Target, a response regulator from Oligoflexus sp. (possibly a single domain of it): MIGEFIILAQSIFWREHFNRQLYRRGCQVNFLFVDDEPEILEWYVDLFRFMAPEAKLTMAADGRAALESCRSTHFSLIVTDCNMPNMDGMEFIRHLRSEDNLSRAAPVIIASGRDLPMDFIAKYDNVHEIQKPIHGQILLKLSSKLTKIPIF

Starting minibinder, 68 residues: MSLEDMSEEELIFFAKVFAKSAISAFDDLVEAVKSGNPEKSVRALRRLMRFLSELKEVIEEILRRKAQ

Predicted starting complex, target first:
């Protein structure tokens, strides 16, 4: 029991130290969250504040705003909703992968309430679907895998 | 990928994240109520409830394993 607590506390400390060292190497880590609901964007910020405290978190209300952000910023991770006004998540990914921008190959997690067409997922590299409702632990674990930022 | 596939160490980490996020959402709720902003209050309350629900799921899994 006491030994297990010490091991866990050391692991938490190591993760925070590793995140600080990544930032010190001059690599700004940027994450993009795309959703037309402000409540969801706020939830992403609260959640990722503790996973990646040194990361800059950018929010966009639709795919058009997201794509504009990608033209000026390299994102290490993009999390997008599927259904949004103006430009939905699938349209956003199509433009992201086909147009010149700084995040063209970025890992994308797309959240949907239904299965996306299988040909869409097969067509675009580094696109990962999660089913709604989004469970925070699943999102954090997938995000850690895709960004290589350890969570434990 | 499911809760049952996660190690105890991962579950404890997620529990800490959800607890910290719930505390932050509660602070936001208090500020929103004090400011008389009903839209912010409802959003903060919903985030608080969501993080508490996620915390409950993770804690229940940890306790389920310990009861064996």
């Amino acid at each position: 029991m006491i030994g297990e607590f010490i091991i866990l506390a050391q692991s938490i400390f190591w993760r925070e130290h590793f995140n600080r060292q990544l930032y010190r190497r001059g690599c700004q880590v940027n994450f993009l969250f795309v959703d037309d609901e402000p409540e969801i964007l706020e939830w992403y910020v609260d959640l990722f504040r503790f996973m990646a405290p040194e990361a800059k978190l950018t929010m966009a209300a639709d795919g058009r705003a997201a794509l504009e952000s990608c033209r000026s910023t390299h994102f290490s991770l993009i999390v997008t909703d599927c259904n949004m006004p103006n430009m939905d998540g699938m349209e956003f990914i199509r433009h992201l992968r086909s147009e010149d921008n700084l995040s063209r190959a970025a890992p994308v997690i797309i959240a949907s309430g239904r299965d996306l067409p299988m040909d869409f997922i097969a067509k675009y590299d580094n696109v990962h679907e999660i089913q709604k409702p989004i469970h925070g632990q699943i999102l954090l674990k997938l995000s850690s895998k895709l960004t290589k930022i350890p969570i434990f | 990928m499911s809760l049952e596939d996660m190690s105890e160490e991962e579950l404890i980490f997620f529990a800490k994240v959800f607890a910290k996020s719930a505390i932050s959402a509660f602070d936001d709720l208090v500020e929103a109520v004090k400011s008389g902003n009903p839209e912010k209050s409802v959003r903060a309350l919903r985030r608080l409830m969501r993080f508490l629900s996620e915390l409950k799921e993770v804690i229940e899994e940890i306790l389920r394993r310990k009861a064996q």

The site combined an acidic stretch (target E39, E42, D46) with a hydrophobic surface (target W43, L47, F50, L140, I151, F152) and a neighbouring segment from target I134 to K141. The binder met it with two helices and an N-terminal loop. Helix 1 lay mostly along the hydrophobic surface, while helix 2 presented arginines to the acids.

All structures and effects on binding here were computed from predicted interfaces, not measured. Residues belong to the binder unless marked as the target's.

## Variant 1: positions 46 and 51

R46→K/F51→Y was predicted to be harmful and was dropped. K46 kept the salt bridge to target E39, and Y51 added a hydrogen bond to the backbone of target W43. However, S21 and S24 lost their hydrogen bonds to target D46 and R49, so the longer ring may have displaced helix 1.

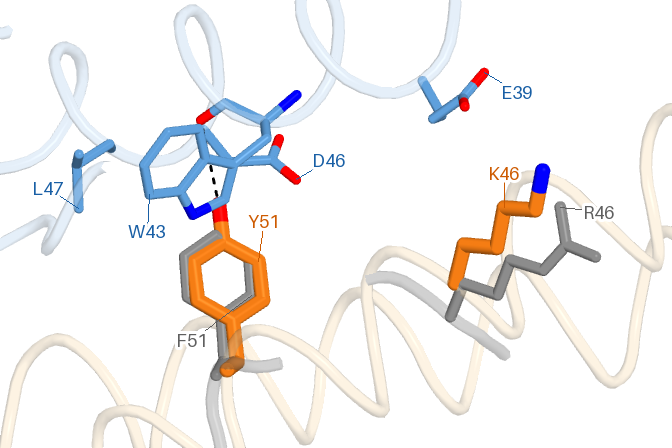
F51→Y and R46→K beside target E39, W43, D46 and L47, with old side chains gray, new ones orange and target residues blue. In every panel, a dashed line is a polar contact in that particular model; only those that persist from model to model count as bonds in the text.

## Variant 2: positions 16, 47 and 54

K16→L/R47→E/E54→R ranked far lower, with no reliable binding mode predicted. R47 had formed salt bridges with target E42 and D46, which glutamate would probably repel. E54 had hydrogen-bonded to the backbone of target G136, so either charge reversal could have been responsible.

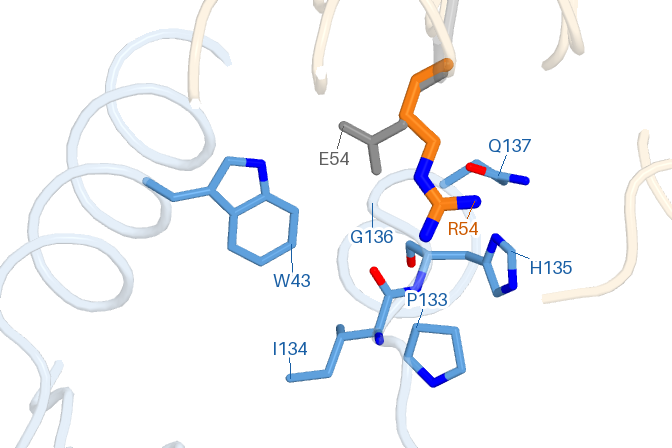
E54→R, overlaid on the earlier pose, near target W43 and P133–Q137.

## Variant 3: position 57

E57→D was predicted to be harmless but brought no gain, so it was not kept. E57 only grazed target H135 and Q137, and the shorter aspartate apparently gave up little by falling out of reach.

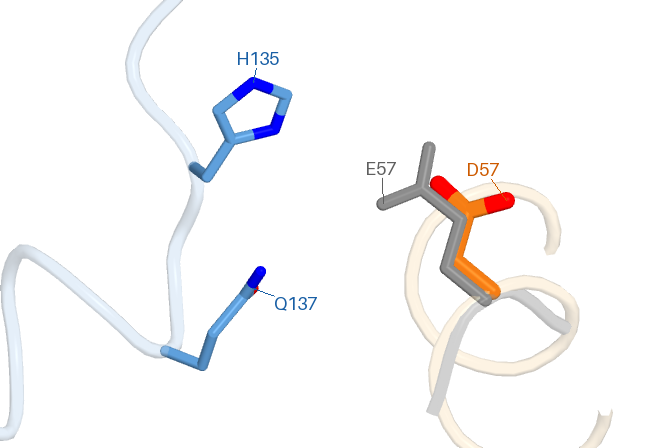
E57→D beside target H135 and Q137.

## Variant 4: positions 10 and 57

With E10→F/E57→A, the modelled interface deteriorated sharply and the binder's placement became uncertain. Phenylalanine could not replace the salt bridge from E10 to target K141. That seems the likelier cause, given the marginal contacts of E57, though neither mutation was tested alone.

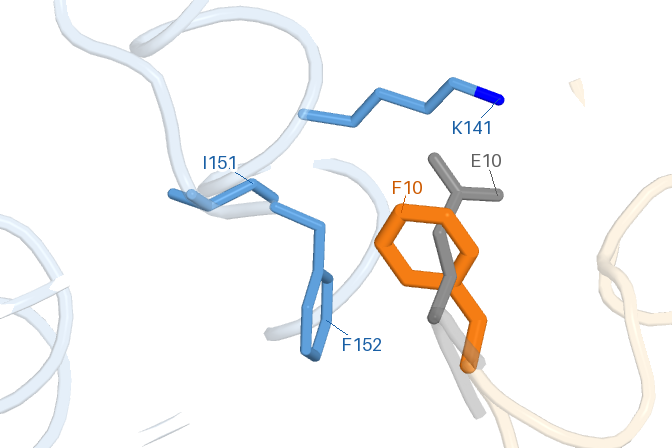
E10→F near target K141, I151 and F152.

## Variant 5: positions 47 and 54

R47→A/E54→K came out far behind in the prediction, without a dependable pose. Alanine removed the charge facing target E42 and D46 and the long side chain resting on target W43. Lysine, meanwhile, could not accept a backbone hydrogen bond as E54 presumably had.

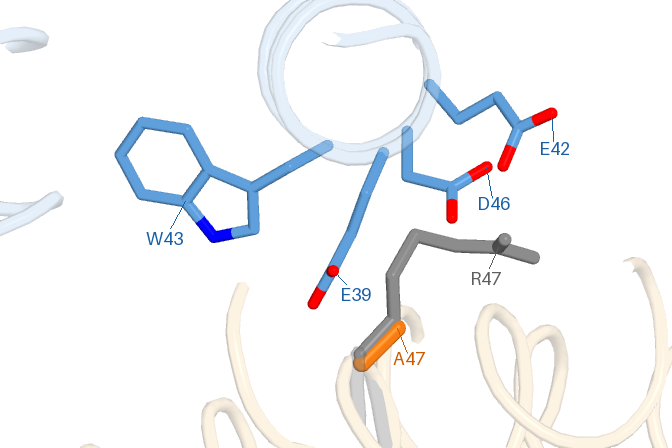
R47→A, overlaid on the earlier pose, near target E39, E42, W43 and D46.

## Variant 6: positions 1, 5 and 14

M1→W/D5→A/F14→N ranked about level and was set aside. N14 still touched target Q137 but gave up the phenylalanine's packing against target L140 and I151. New contacts may have compensated, including W1 with target L142 and S24 with target F50.

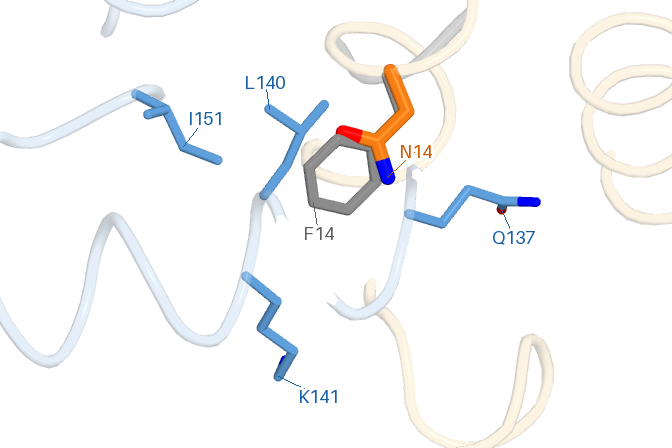
F14→N near target Q137, L140, K141 and I151.

## Variant 7: position 51

F51→H was predicted to be strongly helpful and became the working design. Histidine retained the packing on target W43 and D46, hydrogen-bonded to that aspartate, and joined V17 in reaching target L47. A compact polar ring probably suited this border between acidic and hydrophobic surface better than phenylalanine or the longer tyrosine.

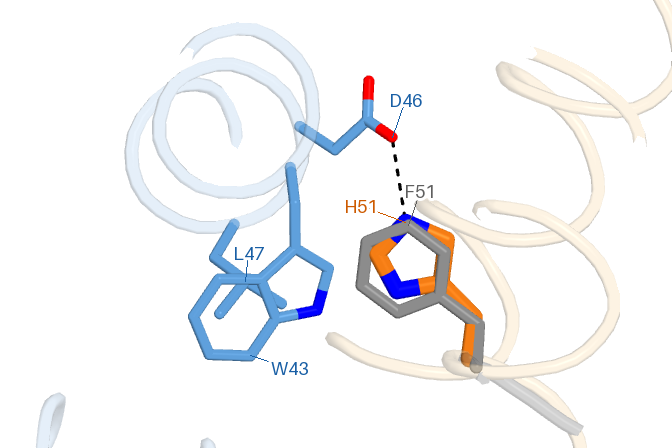
F51→H beside target W43, D46 and L47.

## Variant 8: positions 9, 48 and 50

With E9→M/L48→T/R50→K, the modelled interface improved, and all three mutations were carried forward. Methionine offered target F152 a nonpolar neighbour in place of an acid, a plausible source of the gain. K50 stayed on target W43 but lost the arginine's hydrogen bond to the backbone of target I134. Position 48 made no lasting target contact before or after.

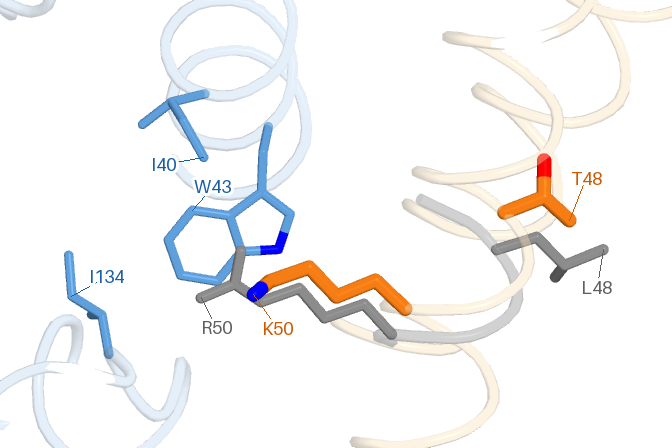
R50→K and L48→T near target I40, W43 and I134.

## Variant 9: positions 13, 20 and 57

F13→M/K20→G/E57→I ranked lower than the new working design. Position 13 left target M51 and I151 for target F152, which M9 no longer touched. Glycine lost most of the packing that K20 had provided on target F50, and it may also have weakened helix 1.

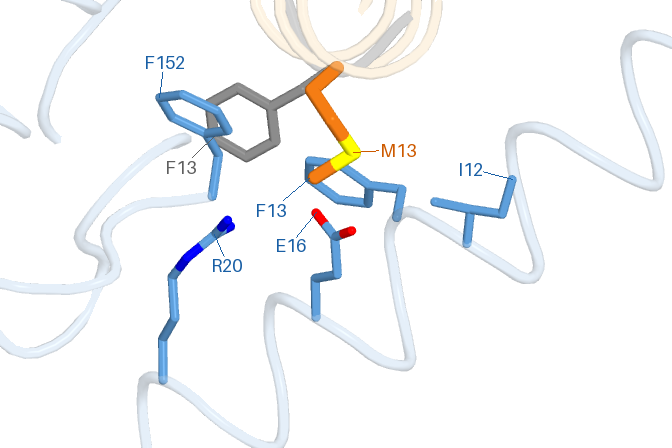
F13→M, with the old binder overlaid on the new pose, near target I12, F13, E16, R20 and F152.

## Variant 10: position 33

V33→T was neutral in the prediction and was not adopted. Neither side chain engaged the target, which likely explains why the added hydroxyl mattered so little.

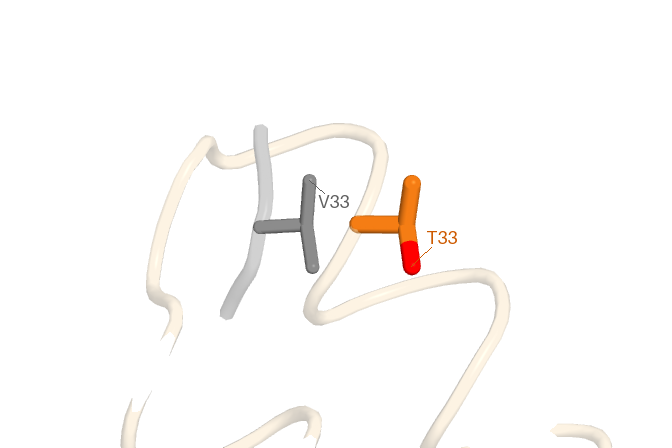
V33→T, with no target residue close enough to be drawn.

## Variant 11: positions 20 and 47

K20→V/R47→Y was predicted to be very harmful, leaving no trustworthy pose. Tyrosine could not form salt bridges with target E42 and D46, and valine had less reach toward target F50. Every replacement of R47 had fared badly, although always alongside other mutations.

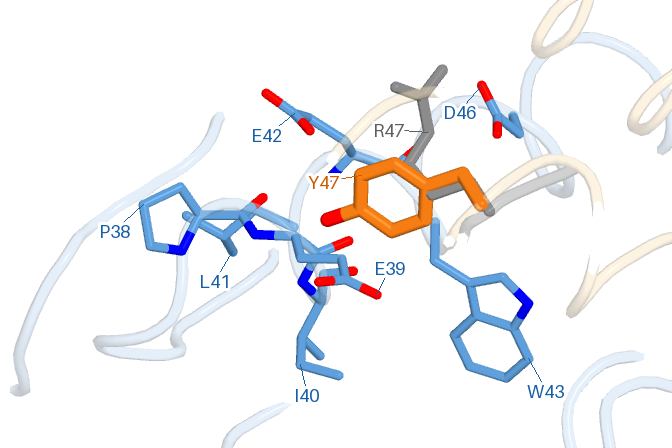
R47→Y, overlaid on the earlier pose, near target P38–W43 and D46.

## Variant 12: positions 5, 9 and 14

D5→E/M9→F/F14→T fell far behind in the prediction, and its docking was uncertain. Threonine removed the ring lying on target Q137, L140, K141 and I151. Yet variant 6 had tolerated losing that ring, so threonine's branched shape or the stiffer F9 beside target F152 may have mattered.

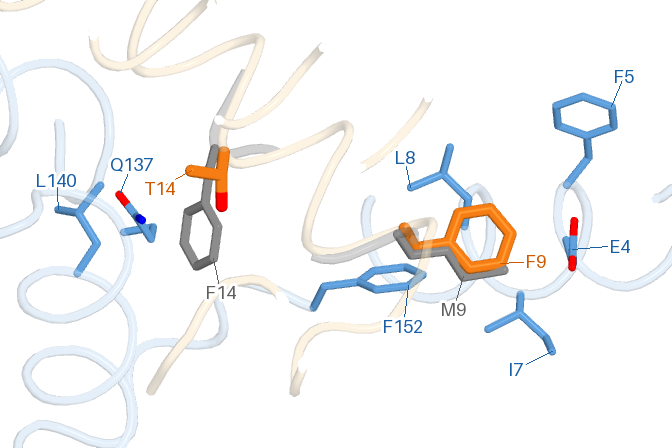
M9→F and F14→T, overlaid on the earlier pose, near target L8, Q137, L140 and F152.

## Variant 13: position 21

S21→R ranked far lower and yielded no credible complex. Serine had nestled against target D46 and F50, hydrogen-bonding to the aspartate's backbone. Arginine probably could not fit, however attractive the nearby acid.

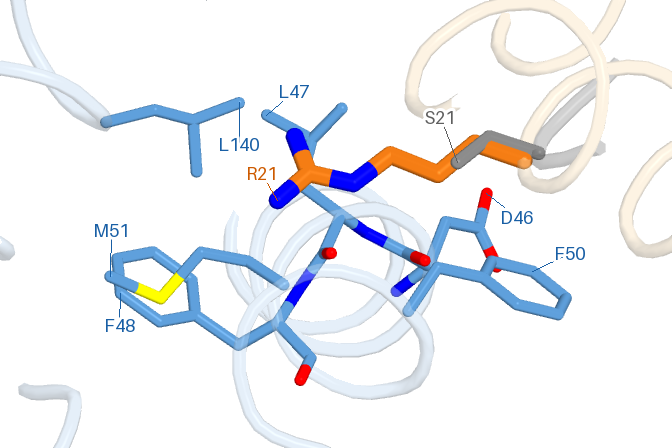
S21→R, overlaid on the earlier pose, near target D46, L47, F50 and M51.

## Variant 14: positions 17 and 43

Under V17→F/R43→Q, the modelled interface deteriorated greatly. Q43 lost the arginine's salt bridge to target E42. F17 touched the same target residues as valine (L47, F50, L140), but its bulk may have shifted helix 1, since M9, E10 and F13 all lost contacts.

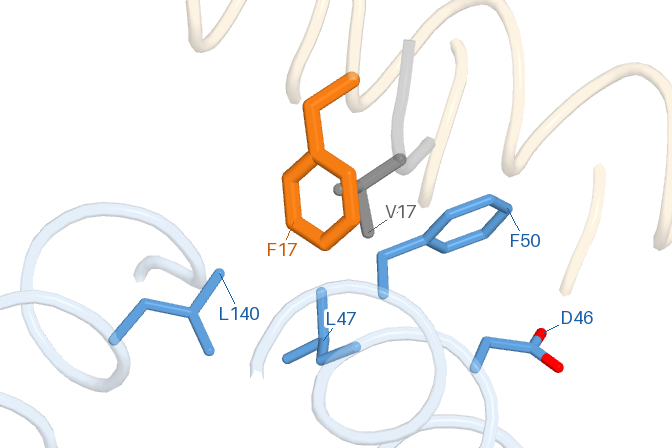
V17→F beside target D46, L47, F50 and L140.

## Variant 15: positions 6 and 21

M6→L/S21→A came out behind in the prediction. Alanine still fitted against target D46 and F50 but lacked the hydroxyl for the backbone hydrogen bond. L6 lost touch with target I138, and the bond from E54 to target G136 also disappeared, so the cause remained ambiguous.

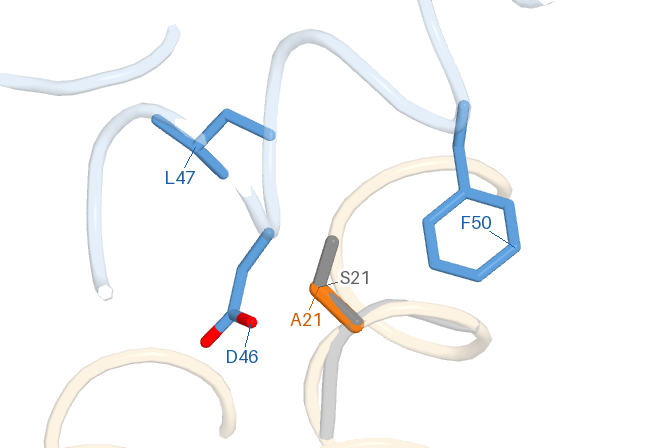
S21→A beside target D46, L47 and F50.

## Variant 16: positions 6 and 17

M6→F/V17→I was predicted to be helpful and became the working design. Isoleucine kept valine's contacts with target L47, F50 and L140, perhaps filling the space more snugly without phenylalanine's bulk. F6 rested on target Q137 and K141 but no longer on target I138. The contacts alone did not explain the gain.

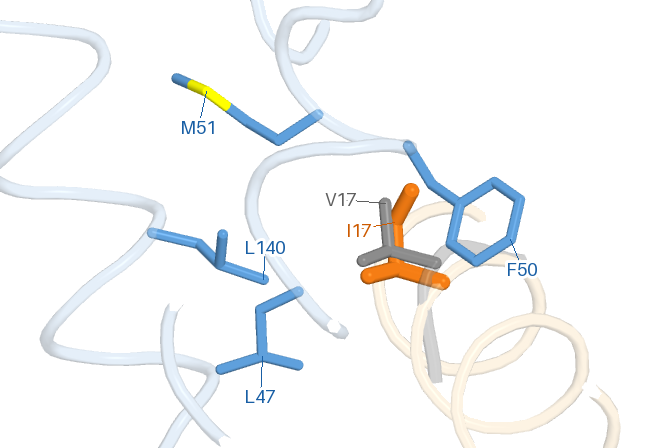
V17→I beside target L47, F50, M51 and L140.

## Variant 17: positions 6, 18 and 54

F6→A/F18→K/E54→I ranked far lower, with no convincing placement, and was discarded. Lysine put a charge where F18 had packed against target L47, G136 and Q137, which was probably costly. Alanine also removed the ring on target Q137 and K141, and isoleucine could not hydrogen-bond to target G136.

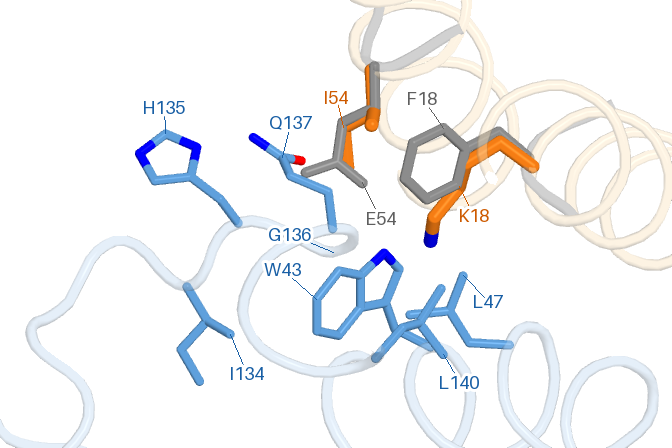
F18→K and E54→I, overlaid on the earlier pose, near target W43, L47, I134–Q137 and L140.

## The final design

Variant 16 was the best overall, ranking far above the start with a confidently predicted interface. It carried M6→F/E9→M/V17→I/L48→T/R50→K/F51→H.

Final sequence: MSLEDFSEMELIFFAKIFAKSAISAFDDLVEAVKSGNPEKSVRALRRTMKHLSELKEVIEEILRRKAQ

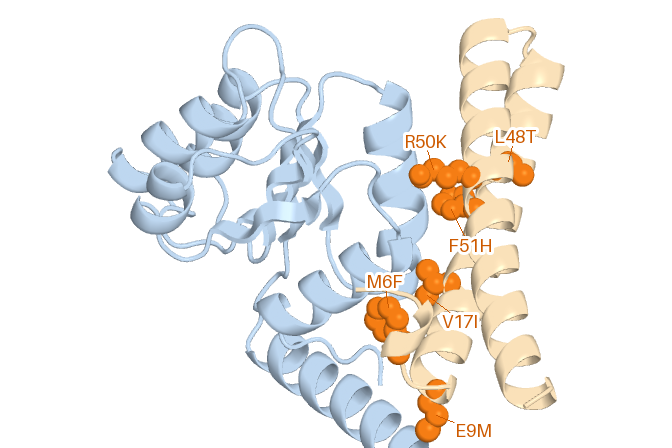
The final complex, with the target pale blue, the binder pale orange and side chains that differ from the start as orange spheres.

## What this target wants

The clearest lessons came from single mutations. The predictions favor histidine at 51, packing on target W43 and L47 while hydrogen-bonding to target D46. At 21 they favor a small residue, probably serine, and reject arginine.

Evidence from combined mutations is less certain. It favors keeping R43 and R47 against the target's acids, E10 opposite target K141, and E54 at the backbone of target G136. Along the hydrophobic surface, it favors a medium aliphatic residue such as isoleucine at 17, phenylalanine at 13 and 18, the long side chain of K20, and nonpolar residues such as F6 and M9. Position 33 and the fringe around 57 appear to offer little. Above all, the predictions argue against removing the positive charge that faces target E42 and D46, or crowding the close approach of helix 1 to target F50.